User: The target is a lipoyl-binding domain-containing protein from Bdellovibrionota.

Target sequence: MAAEGAPKSGEYQDGKLWFQRRSSVVTIGLTDMAIEEIGSVQKIDFPDEGEDFGKGEVVLTIDGSNGSIEVTTPAAGLVQSINEKLTEEPDTVTEDPLEEGWLIKLEIEDPSDLKEYA

Starting antibody Fv, numbered sequentially along each chain: VH: QVQLVQSGAEVKKPGASVKVSCKASGYRFTVFSMHWVRQAPGQGLEWMGRIKPDNGDTKYAPRLQDRVTMTRDTSTSTVYMELSSLRSEDTAVYYCARGLGKSSLDYWGQGTTVTVSS VL: DVVMTQSPLSLPVTLGQPASISCKSSQSLVEEDGENLLHWFQQRPGQSPRRLIYKASNRDSGVPDRFSGSGSGTDFTLKISRVEAEDVGVYYCMQNIQLPPTFGQGTRLEIK

The predicted pose of the binder on its target:
Amino acid sequence: MAAEGAPKSGEYQDGKLWFQRRSSVVTIGLTDMAIEEIGSVQKIDFPDEGEDFGKGEVVLTIDGSNGSIEVTTPAAGLVQSINEKLTEEPDTVTEDPLEEGWLIKLEIEDPSDLKEYA
Amino acid sequence: QVQLVQSGAEVKKPGASVKVSCKASGYRFTVFSMHWVRQAPGQGLEWMGRIKPDNGDTKYAPRLQDRVTMTRDTSTSTVYMELSSLRSEDTAVYYCARGLGKSSLDYWGQGTTVTVSS
Amino acid sequence: DVVMTQSPLSLPVTLGQPASISCKSSQSLVEEDGENLLHWFQQRPGQSPRRLIYKASNRDSGVPDRFSGSGSGTDFTLKISRVEAEDVGVYYCMQNIQLPPTFGQGTRLEIK
């Protein structure tokens, strides 16, 4: 129960990004606020699976019809998986940003690293 | 490529202390935890503890917590394990191993033999 | 502590034949996301341990596909479909659902 008290979900980067955590794995995506800002998602520059990032580092960039957003990590970690559907269907992020439009899953060392987002 | 290179073999007398180093390369040192696992001659594996290099936080096996200290030097990407009040039962090969969340111990050092004899 | 019990402790196998190693835990290793926090390691003679399988069934990169892991809850199995000479060594299961992480006693695989 080392993760007791660590949040299961939250928003960060000025309310533009969301995360959902299960165990030590964090799923990251865009909020509706981010979609309103950048418009329809057109291109996503994904990291490689297995690539590691420090806290707050840019892990990918998304280009939309009205602007771009740099997606940062909420904690240090390693990219466990990317949403490969989005390489063919990036509009999924626009249409369903909170579920099917998830971007990456990041494995983090300790869920307590997310307590600042509680 | 990930490498964990440990310091050389040690011979110690009962009651002394030993400090083993583990130098990491090929990945971001502060993203992953470092664990220590030992193996007495002809025996299985015993987890000793782990350190988070980003902040120095440690957790130790209850059997050893009064005698083990783990530290790190982020400028050299090196973790140290010190075991005090050595006994003959502490004769073992000591391994460092990298961890991340619940997908732990993916890369191991070459091992450091510590012999405790009078 | 979670007790990890392996069987058999000694496993002589004829080259080219399958091998199966059992690991049983004293309590469930299933975490909240449904993952089993059980990992398998190989230690060849004179070498450091090498992770083969993580979270019960995920094969690490570079591990031959003749190795597979299965099981859930408290009962887990490592299988080698066709044993090769390079497979000689000791195999350990490990749990990390709770501190301290604990290992099985090891299974020594030898060629007959």
């Amino acid at each position: 129960m080392a993760a007791e008290g660590a949040p299961k979900s939250g928003e960060y980067q000025d309310g533009k990004l969301w995360f959902q955590r299960r165990s030590s794995v964090v799923t990251i995506g865009l909020t509706d606020m981010a979609i309103e800002e950048i418009g329809s998602v057109q291109k996503i520059d994904f990291p490689d699976e297995g690539e590691d990032f420090g806290k707050g580092e840019v892990v990918l960039t998304i280009d939309g019809s009205n602007g771009s957003i740099e997606v940062t990590t909420p904690a240090a970690g390693l990219v466990q998986s990317i949403n490969e559907k989005l390489t063919e269907e990036p509009d999924t992020v626009t249409e369903d940003p909170l579920e099917e439009g998830w971007l990456i899953k990041l494995e983090i060392e300790d869920p307590s690293d997310l307590k600042e987002y509680a | 490529q990930v490498q964990l290179v440990q310091s050389g073999a040690e011979v110690k007398k009962p009651g002394a202390s030993v400090k083993v180093s583990c130098k990491a390369s090929g990945y971001r040192f502060t993203v992953f935890s470092m664990h220590w696992v030992r193996q007495a001659p002809g025996q299985g594996l015993e987890w000793m503890g782990r350190i988070k290099p980003d902040n120095g936080d440690t957790k130790y096996a209850p059997r050893l917590q009064d005698r083990v200290t783990m530290t790190r030097d982020t400028s050299t990407s090196t973790v140290y394990m010190e075991l005090s009040s050595l006994r003959s039962e502490d004769t073992a090969v000591y391994y460092c191993a990298r961890g991340l969340g619940k997908s732990s111990l993916d890369y191991w050092g070459q091992g450091t033999t510590v012999t405790v004899s009078s | 502590d979670v007790v990890m019990t392996q069987s058999p402790l000694s496993l002589p196998v004829t080259l080219g034949q399958p091998a199966s190693i059992s690991c049983k835990s004293s309590q469930s290793l299933v975490e909240e996301d449904g993952e089993n926090l059980l990992h398998w390691f190989q230690q060849r003679p004179g070498q450091s341990p090498r992770r083969l399988i993580y979270k019960a069934s995920n094969r690490d990169s570079g591990v031959p596909d003749r190795f597979s892991g299965s099981g859930s809850g408290t009962d887990f199995t490592l299988k080698i479909s066709r044993v090769e000479a390079e497979d000689v060594g000791v195999y350990y299961c490990m749990q990390n659902i709770q501190l301290p992480p604990t290992f099985g006693q090891g299974t020594r695989l030898e060629i007959k």

Structures and binding outcomes here all come from computation, with nothing measured.

The first candidate carries H:R50S in the heavy chain and L:E31L in the light chain. What happens?

Model: Computed binding goes down sharply. L:E31 hydrogen-bonds to target S23, which a leucine side chain cannot do, while H:R50 only grazes target E109 and D110. The candidate cannot be placed reliably, and neither swap can be blamed alone. The starting design remains the reference, the best so far.

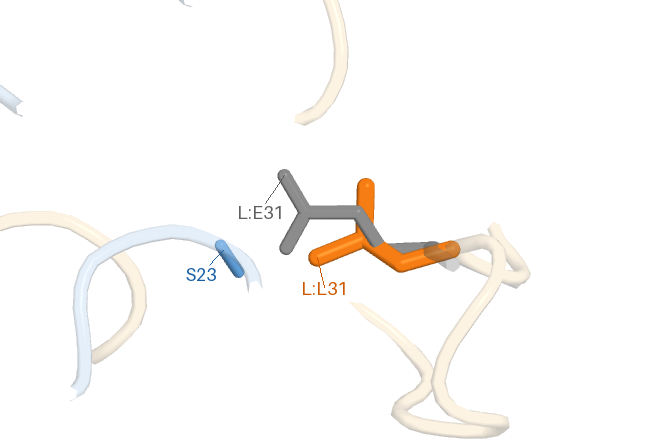
L:E31L is overlaid on the reference pose near target S23, with the old side chain gray, the new one orange and target residues blue. Throughout, dashed lines are the polar contacts of just the one model drawn; the discussion ignores those that don't recur across predictions.

User: What about H:R50Y with H:G101M?

Model: Predicted affinity decreases. H:M101 keeps glycine's backbone hydrogen bond to target E109 and adds contact with target S24 and P111, while H:Y50 makes no lasting contact. The contacts do not explain the drop, and neither swap is kept.

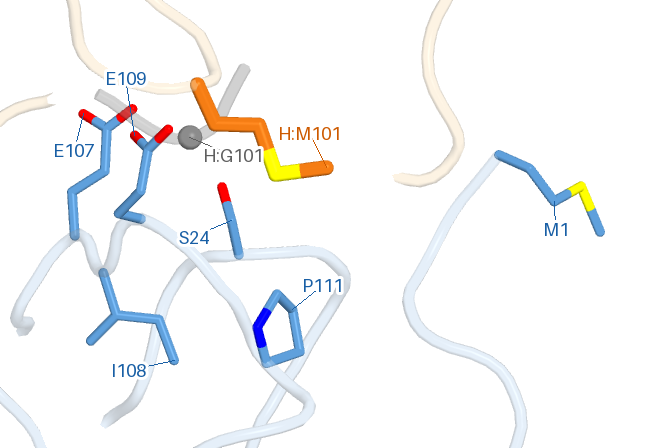
H:G101M is shown with target S24, E109 and P111.

User: And H:F32M with H:G101L?

Model: Computed binding goes far down, so both are discarded. In the reference, H:F32 rests against target D52 and L78, and the H:G101 backbone bonds to target E109. Losing the ring or crowding the glycine site could matter, but there is no dependable model of the new complex.

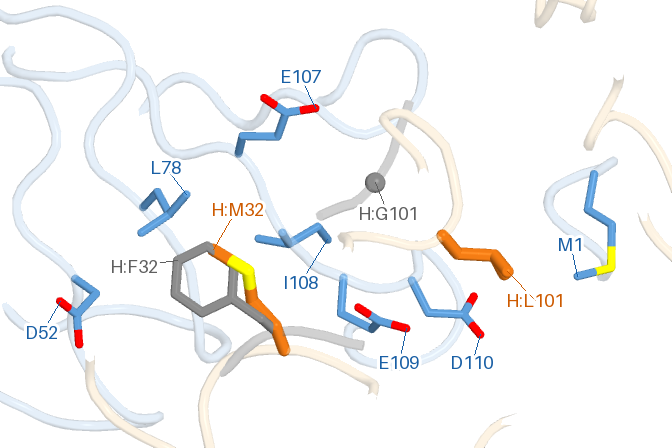
H:G101L and H:F32M appear with target D52, L78 and E109.

User: How does H:R28G with H:G101D fare?

Model: There is a large decrease in predicted affinity, and the reference stands. Glycine cannot make the salt bridge from H:R28 to target E57, and aspartate would bring negative charge near target E109. Either might hurt, though the candidate's placement is uncertain.

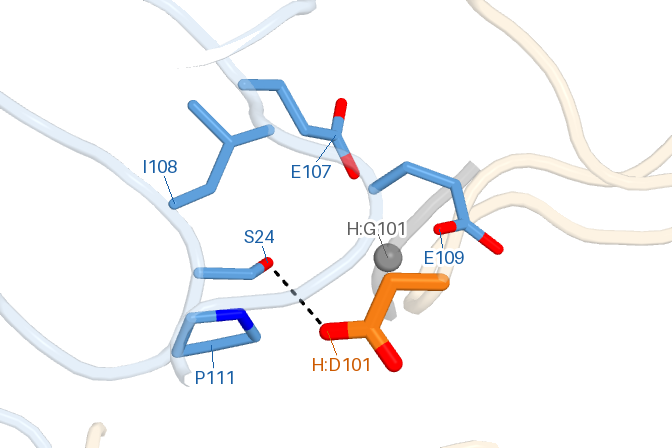
H:G101D is shown among target S24, E107, I108 and E109.

User: What do H:R28T and L:P101Y do together?

Model: Computed binding goes up, making this candidate the reference. In the first heavy-chain loop, H:T28 gives up the salt bridge to target E57 but keeps the backbone hydrogen bond to target D52 and adds one through its hydroxyl. L:E32 also settles against target S23. Neither L:P101 nor L:Y101 touches the target steadily, but an indirect effect is possible, so the gain belongs to the pair.

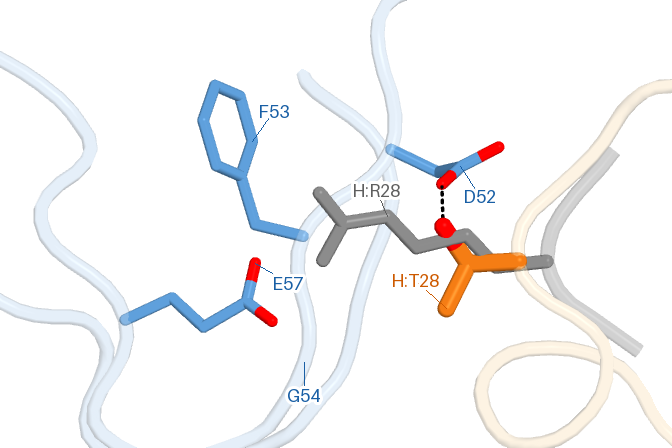
H:R28T is shown with target D52 and E57.

User: What about H:S104G alone?

Model: Predicted affinity decreases steeply, and serine stays. H:S104 has no persistent target contact, yet without it no reliable binding arrangement emerges. Glycine may loosen the third heavy-chain loop, whose preceding residues meet the target.

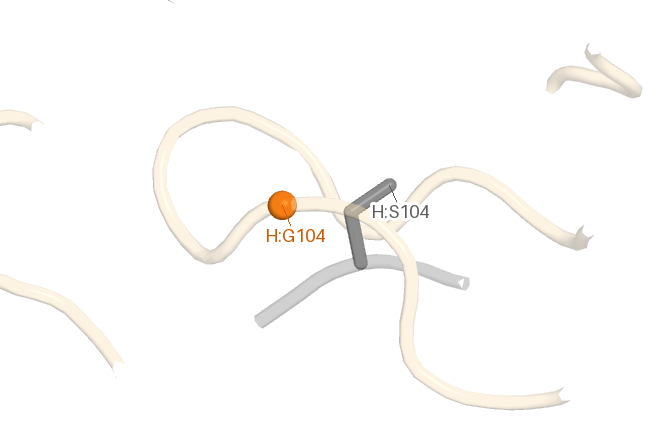
H:S104G is shown with no target residue near enough to draw.

User: And H:L100I, in the same loop?

Model: Predicted affinity increases, and the swap joins the reference. Isoleucine retains leucine's contacts with target L78, E107, I108 and E109 and also reaches G77. Nearby, the H:K102 backbone gains a hydrogen bond to target S24, and H:S103 bonds to target E107 through both backbone and side chain. Branching closer to the backbone may seat the loop more snugly.

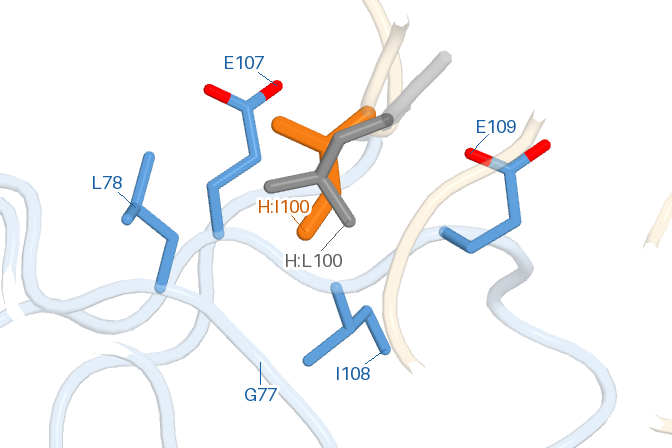
H:L100I appears with target G77, L78, E107, I108 and E109.

User: What comes of H:K102L with L:E32W?

Model: Computed binding goes down a long way, so neither is kept. L:E32 forms salt bridges with target K8 and R21 and bonds to the backbone of target S23; tryptophan trades all this for contact with target A3. H:L102 keeps the backbone bond to target S24 but loses that to E107. The contacts of H:F32 with target L78 and L:E31 with target S23 also disappear. Lost charge pairing is a plausible cause, though it is not isolated.

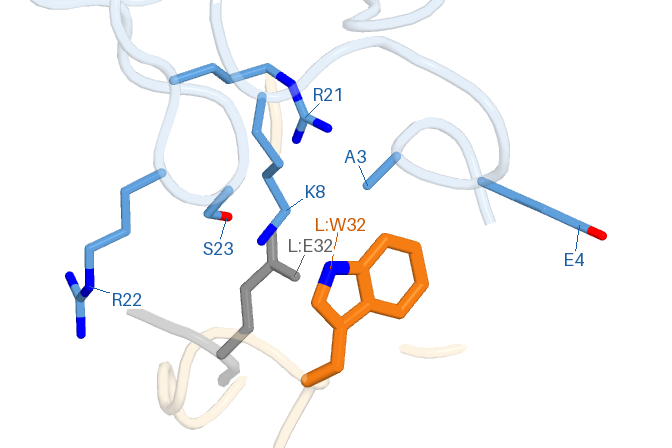
L:E32W is shown with target A3, K8, R21 and S23.

User: How about H:S33D with H:I100L?

Model: Predicted affinity decreases greatly, leaving the reference as it is. The candidate has no trustworthy pose. Leucine undoes the earlier favorable swap, while aspartate replaces a serine that hydrogen-bonds to target E109 and could repel that glutamate.

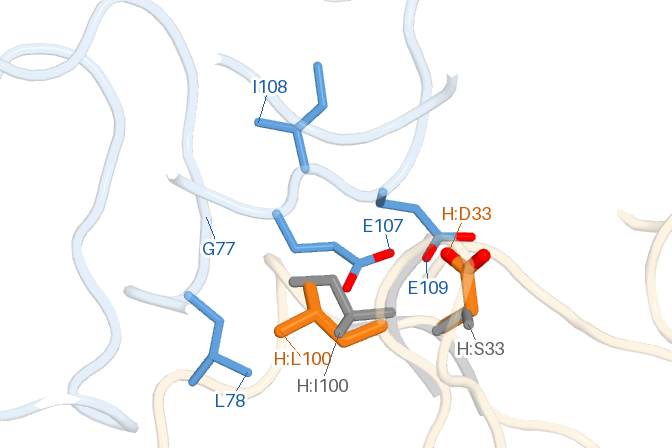
H:I100L and H:S33D are overlaid on the reference pose near target G77, L78 and E109.

User: What does H:G101H do by itself?

Model: It sends computed binding sharply down, so glycine stays. Histidine keeps the backbone bond to target E109 and touches target M1 and S24. Some contacts appear elsewhere, including a salt bridge from H:R50 to target E109, but H:I100 loses target G77, H:K102 loses its bond to target S24, and H:V31 loses target A76. A side chain here probably shifts the loop, consistent with every candidate that replaces this glycine.

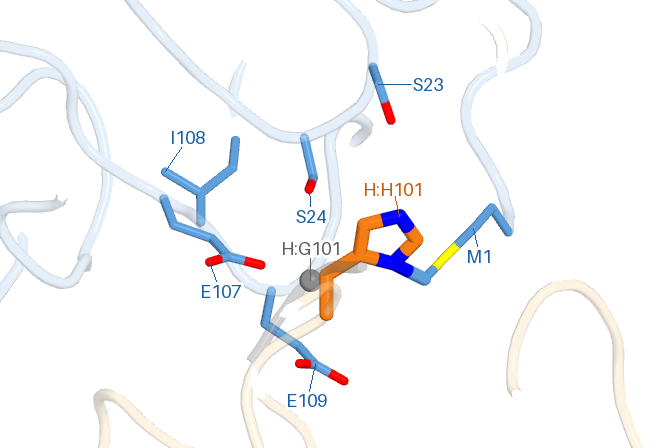
H:G101H appears with target M1, S24 and E109.

User: And H:K102V?

Model: Computed binding goes up, and this becomes the reference. Valine keeps the backbone bond to target S24 and nestles against that residue, though the bond to target E107 goes. L:E31 lets go of target S23, while L:D33 gains a salt bridge to target K8 and hydrogen bonds to target R22 and S23. The compact side chain may let the first light-chain loop settle closer.

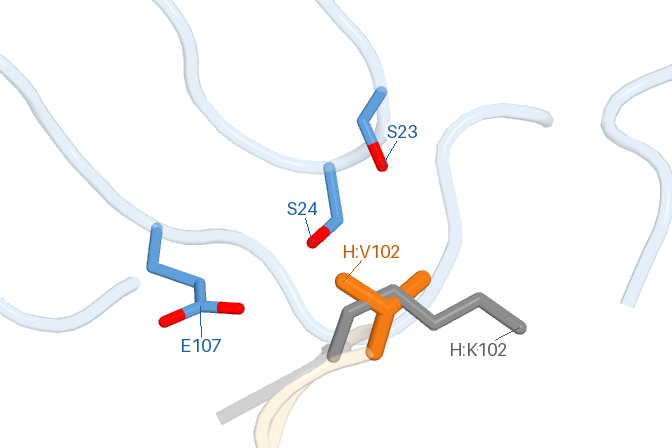
H:K102V is shown with target S23, S24 and E107.

User: What happens with L:E35N?

Model: Predicted affinity decreases, so glutamate is retained. Neutral asparagine loses the salt bridge to target R22, and L:D33 loses its bonds to target K8, R22 and S23. New salt bridges from H:R50 to target E109 and D110 apparently do not compensate. L:E35 may hold its loop against this basic patch.

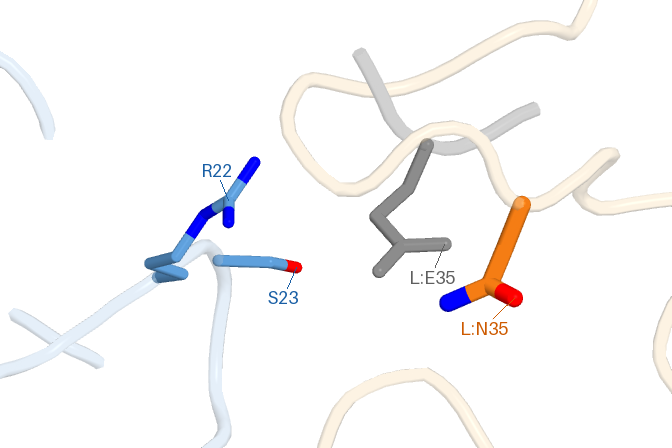
L:E35N appears beside target R22 and S23.

User: How does H:Y27Q compare?

Model: Computed binding goes down, and the reference holds. Tyrosine and glutamine both merely brush target D52, so the contacts offer no explanation.

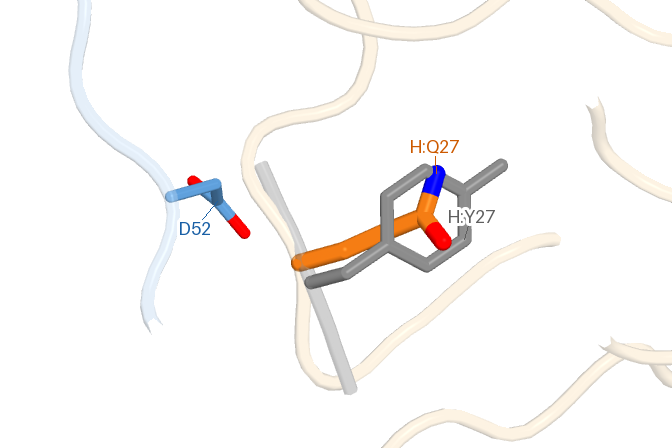
H:Y27Q is shown near target D52.

User: What about H:R50N?

Model: Predicted affinity is essentially unchanged, and the swap is not adopted. Neither residue at this position in the second heavy-chain loop contacts the target consistently, although L:E35 now also leans against target R22. Arginine seems dispensable here, hinting that the earlier candidates replacing it may suffer more from their partner swaps.

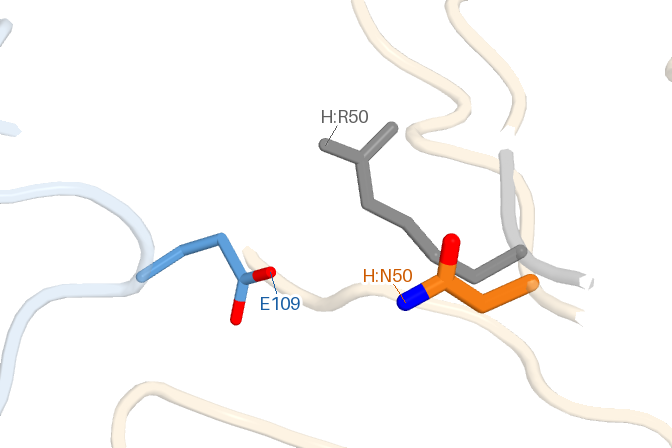
H:R50N is shown with target E109.

User: And H:Y27N?

Model: Predicted affinity decreases, so tyrosine stays. Asparagine likewise only skims target D52, and added contacts from H:V31 to target D52 and L:E35 to target R22 bring no net benefit. Since both amides fare worse, the aromatic ring may support the loop's shape.

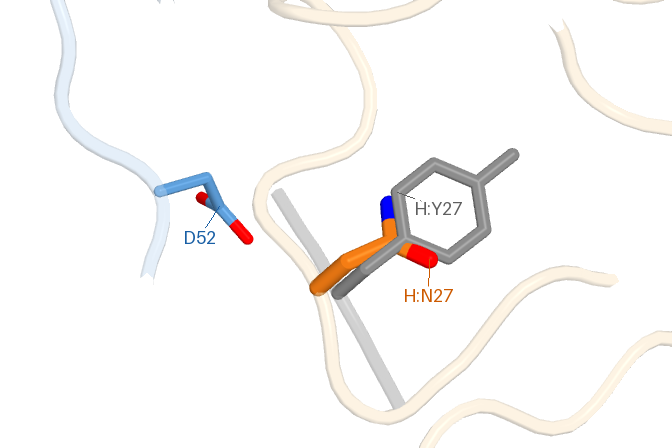
H:Y27N appears near target D52.

User: Which design is best overall, and what does this target want?

Model: The best carries H:R28T, H:L100I, H:K102V and L:P101Y, with computed binding far above the start and a confidently modelled interface.

Its sequence: VH: QVQLVQSGAEVKKPGASVKVSCKASGYTFTVFSMHWVRQAPGQGLEWMGRIKPDNGDTKYAPRLQDRVTMTRDTSTSTVYMELSSLRSEDTAVYYCARGIGVSSLDYWGQGTTVTVSS VL: DVVMTQSPLSLPVTLGQPASISCKSSQSLVEEDGENLLHWFQQRPGQSPRRLIYKASNRDSGVPDRFSGSGSGTDFTLKISRVEAEDVGVYYCMQNIQLPYTFGQGTRLEIK

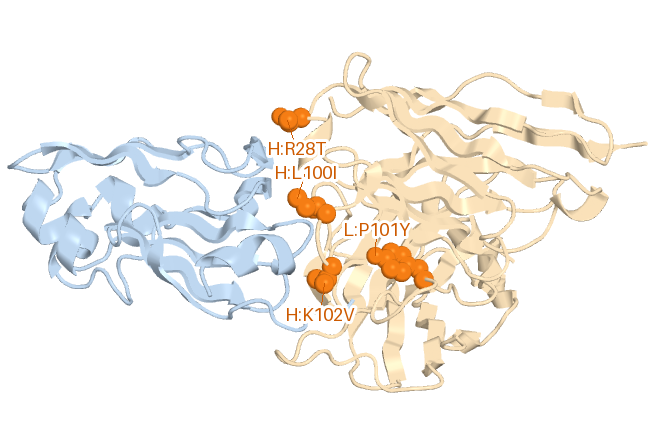
The final complex is shown with the target pale blue, the binder pale orange and side chains that differ from the start as orange spheres.

The predictions favor a closely fitted third heavy-chain loop: branched, hydrophobic H:I100 against target G77, L78 and E107 to E109; H:G101 bonding through its backbone to target I108 and E109; compact H:V102 at target S24; and the H:S103 hydroxyl at target E107.

Around it, they favor small hydroxyl side chains at H:T28 and H:S33 for target D52 and E109, nonpolar H:V31 and H:F32 along target A76 to L78, and positive H:K52 opposite target D110. On the light chain, acidic L:E32, L:D33 and L:E35 complement target K8 and R22.

They disfavor replacing H:G101, putting glycine at H:S104, or exchanging the H:Y27 ring for an amide. Removing the light chain's charge pairs also looks costly, as does adding acids near target E109, though that last evidence comes only from paired swaps.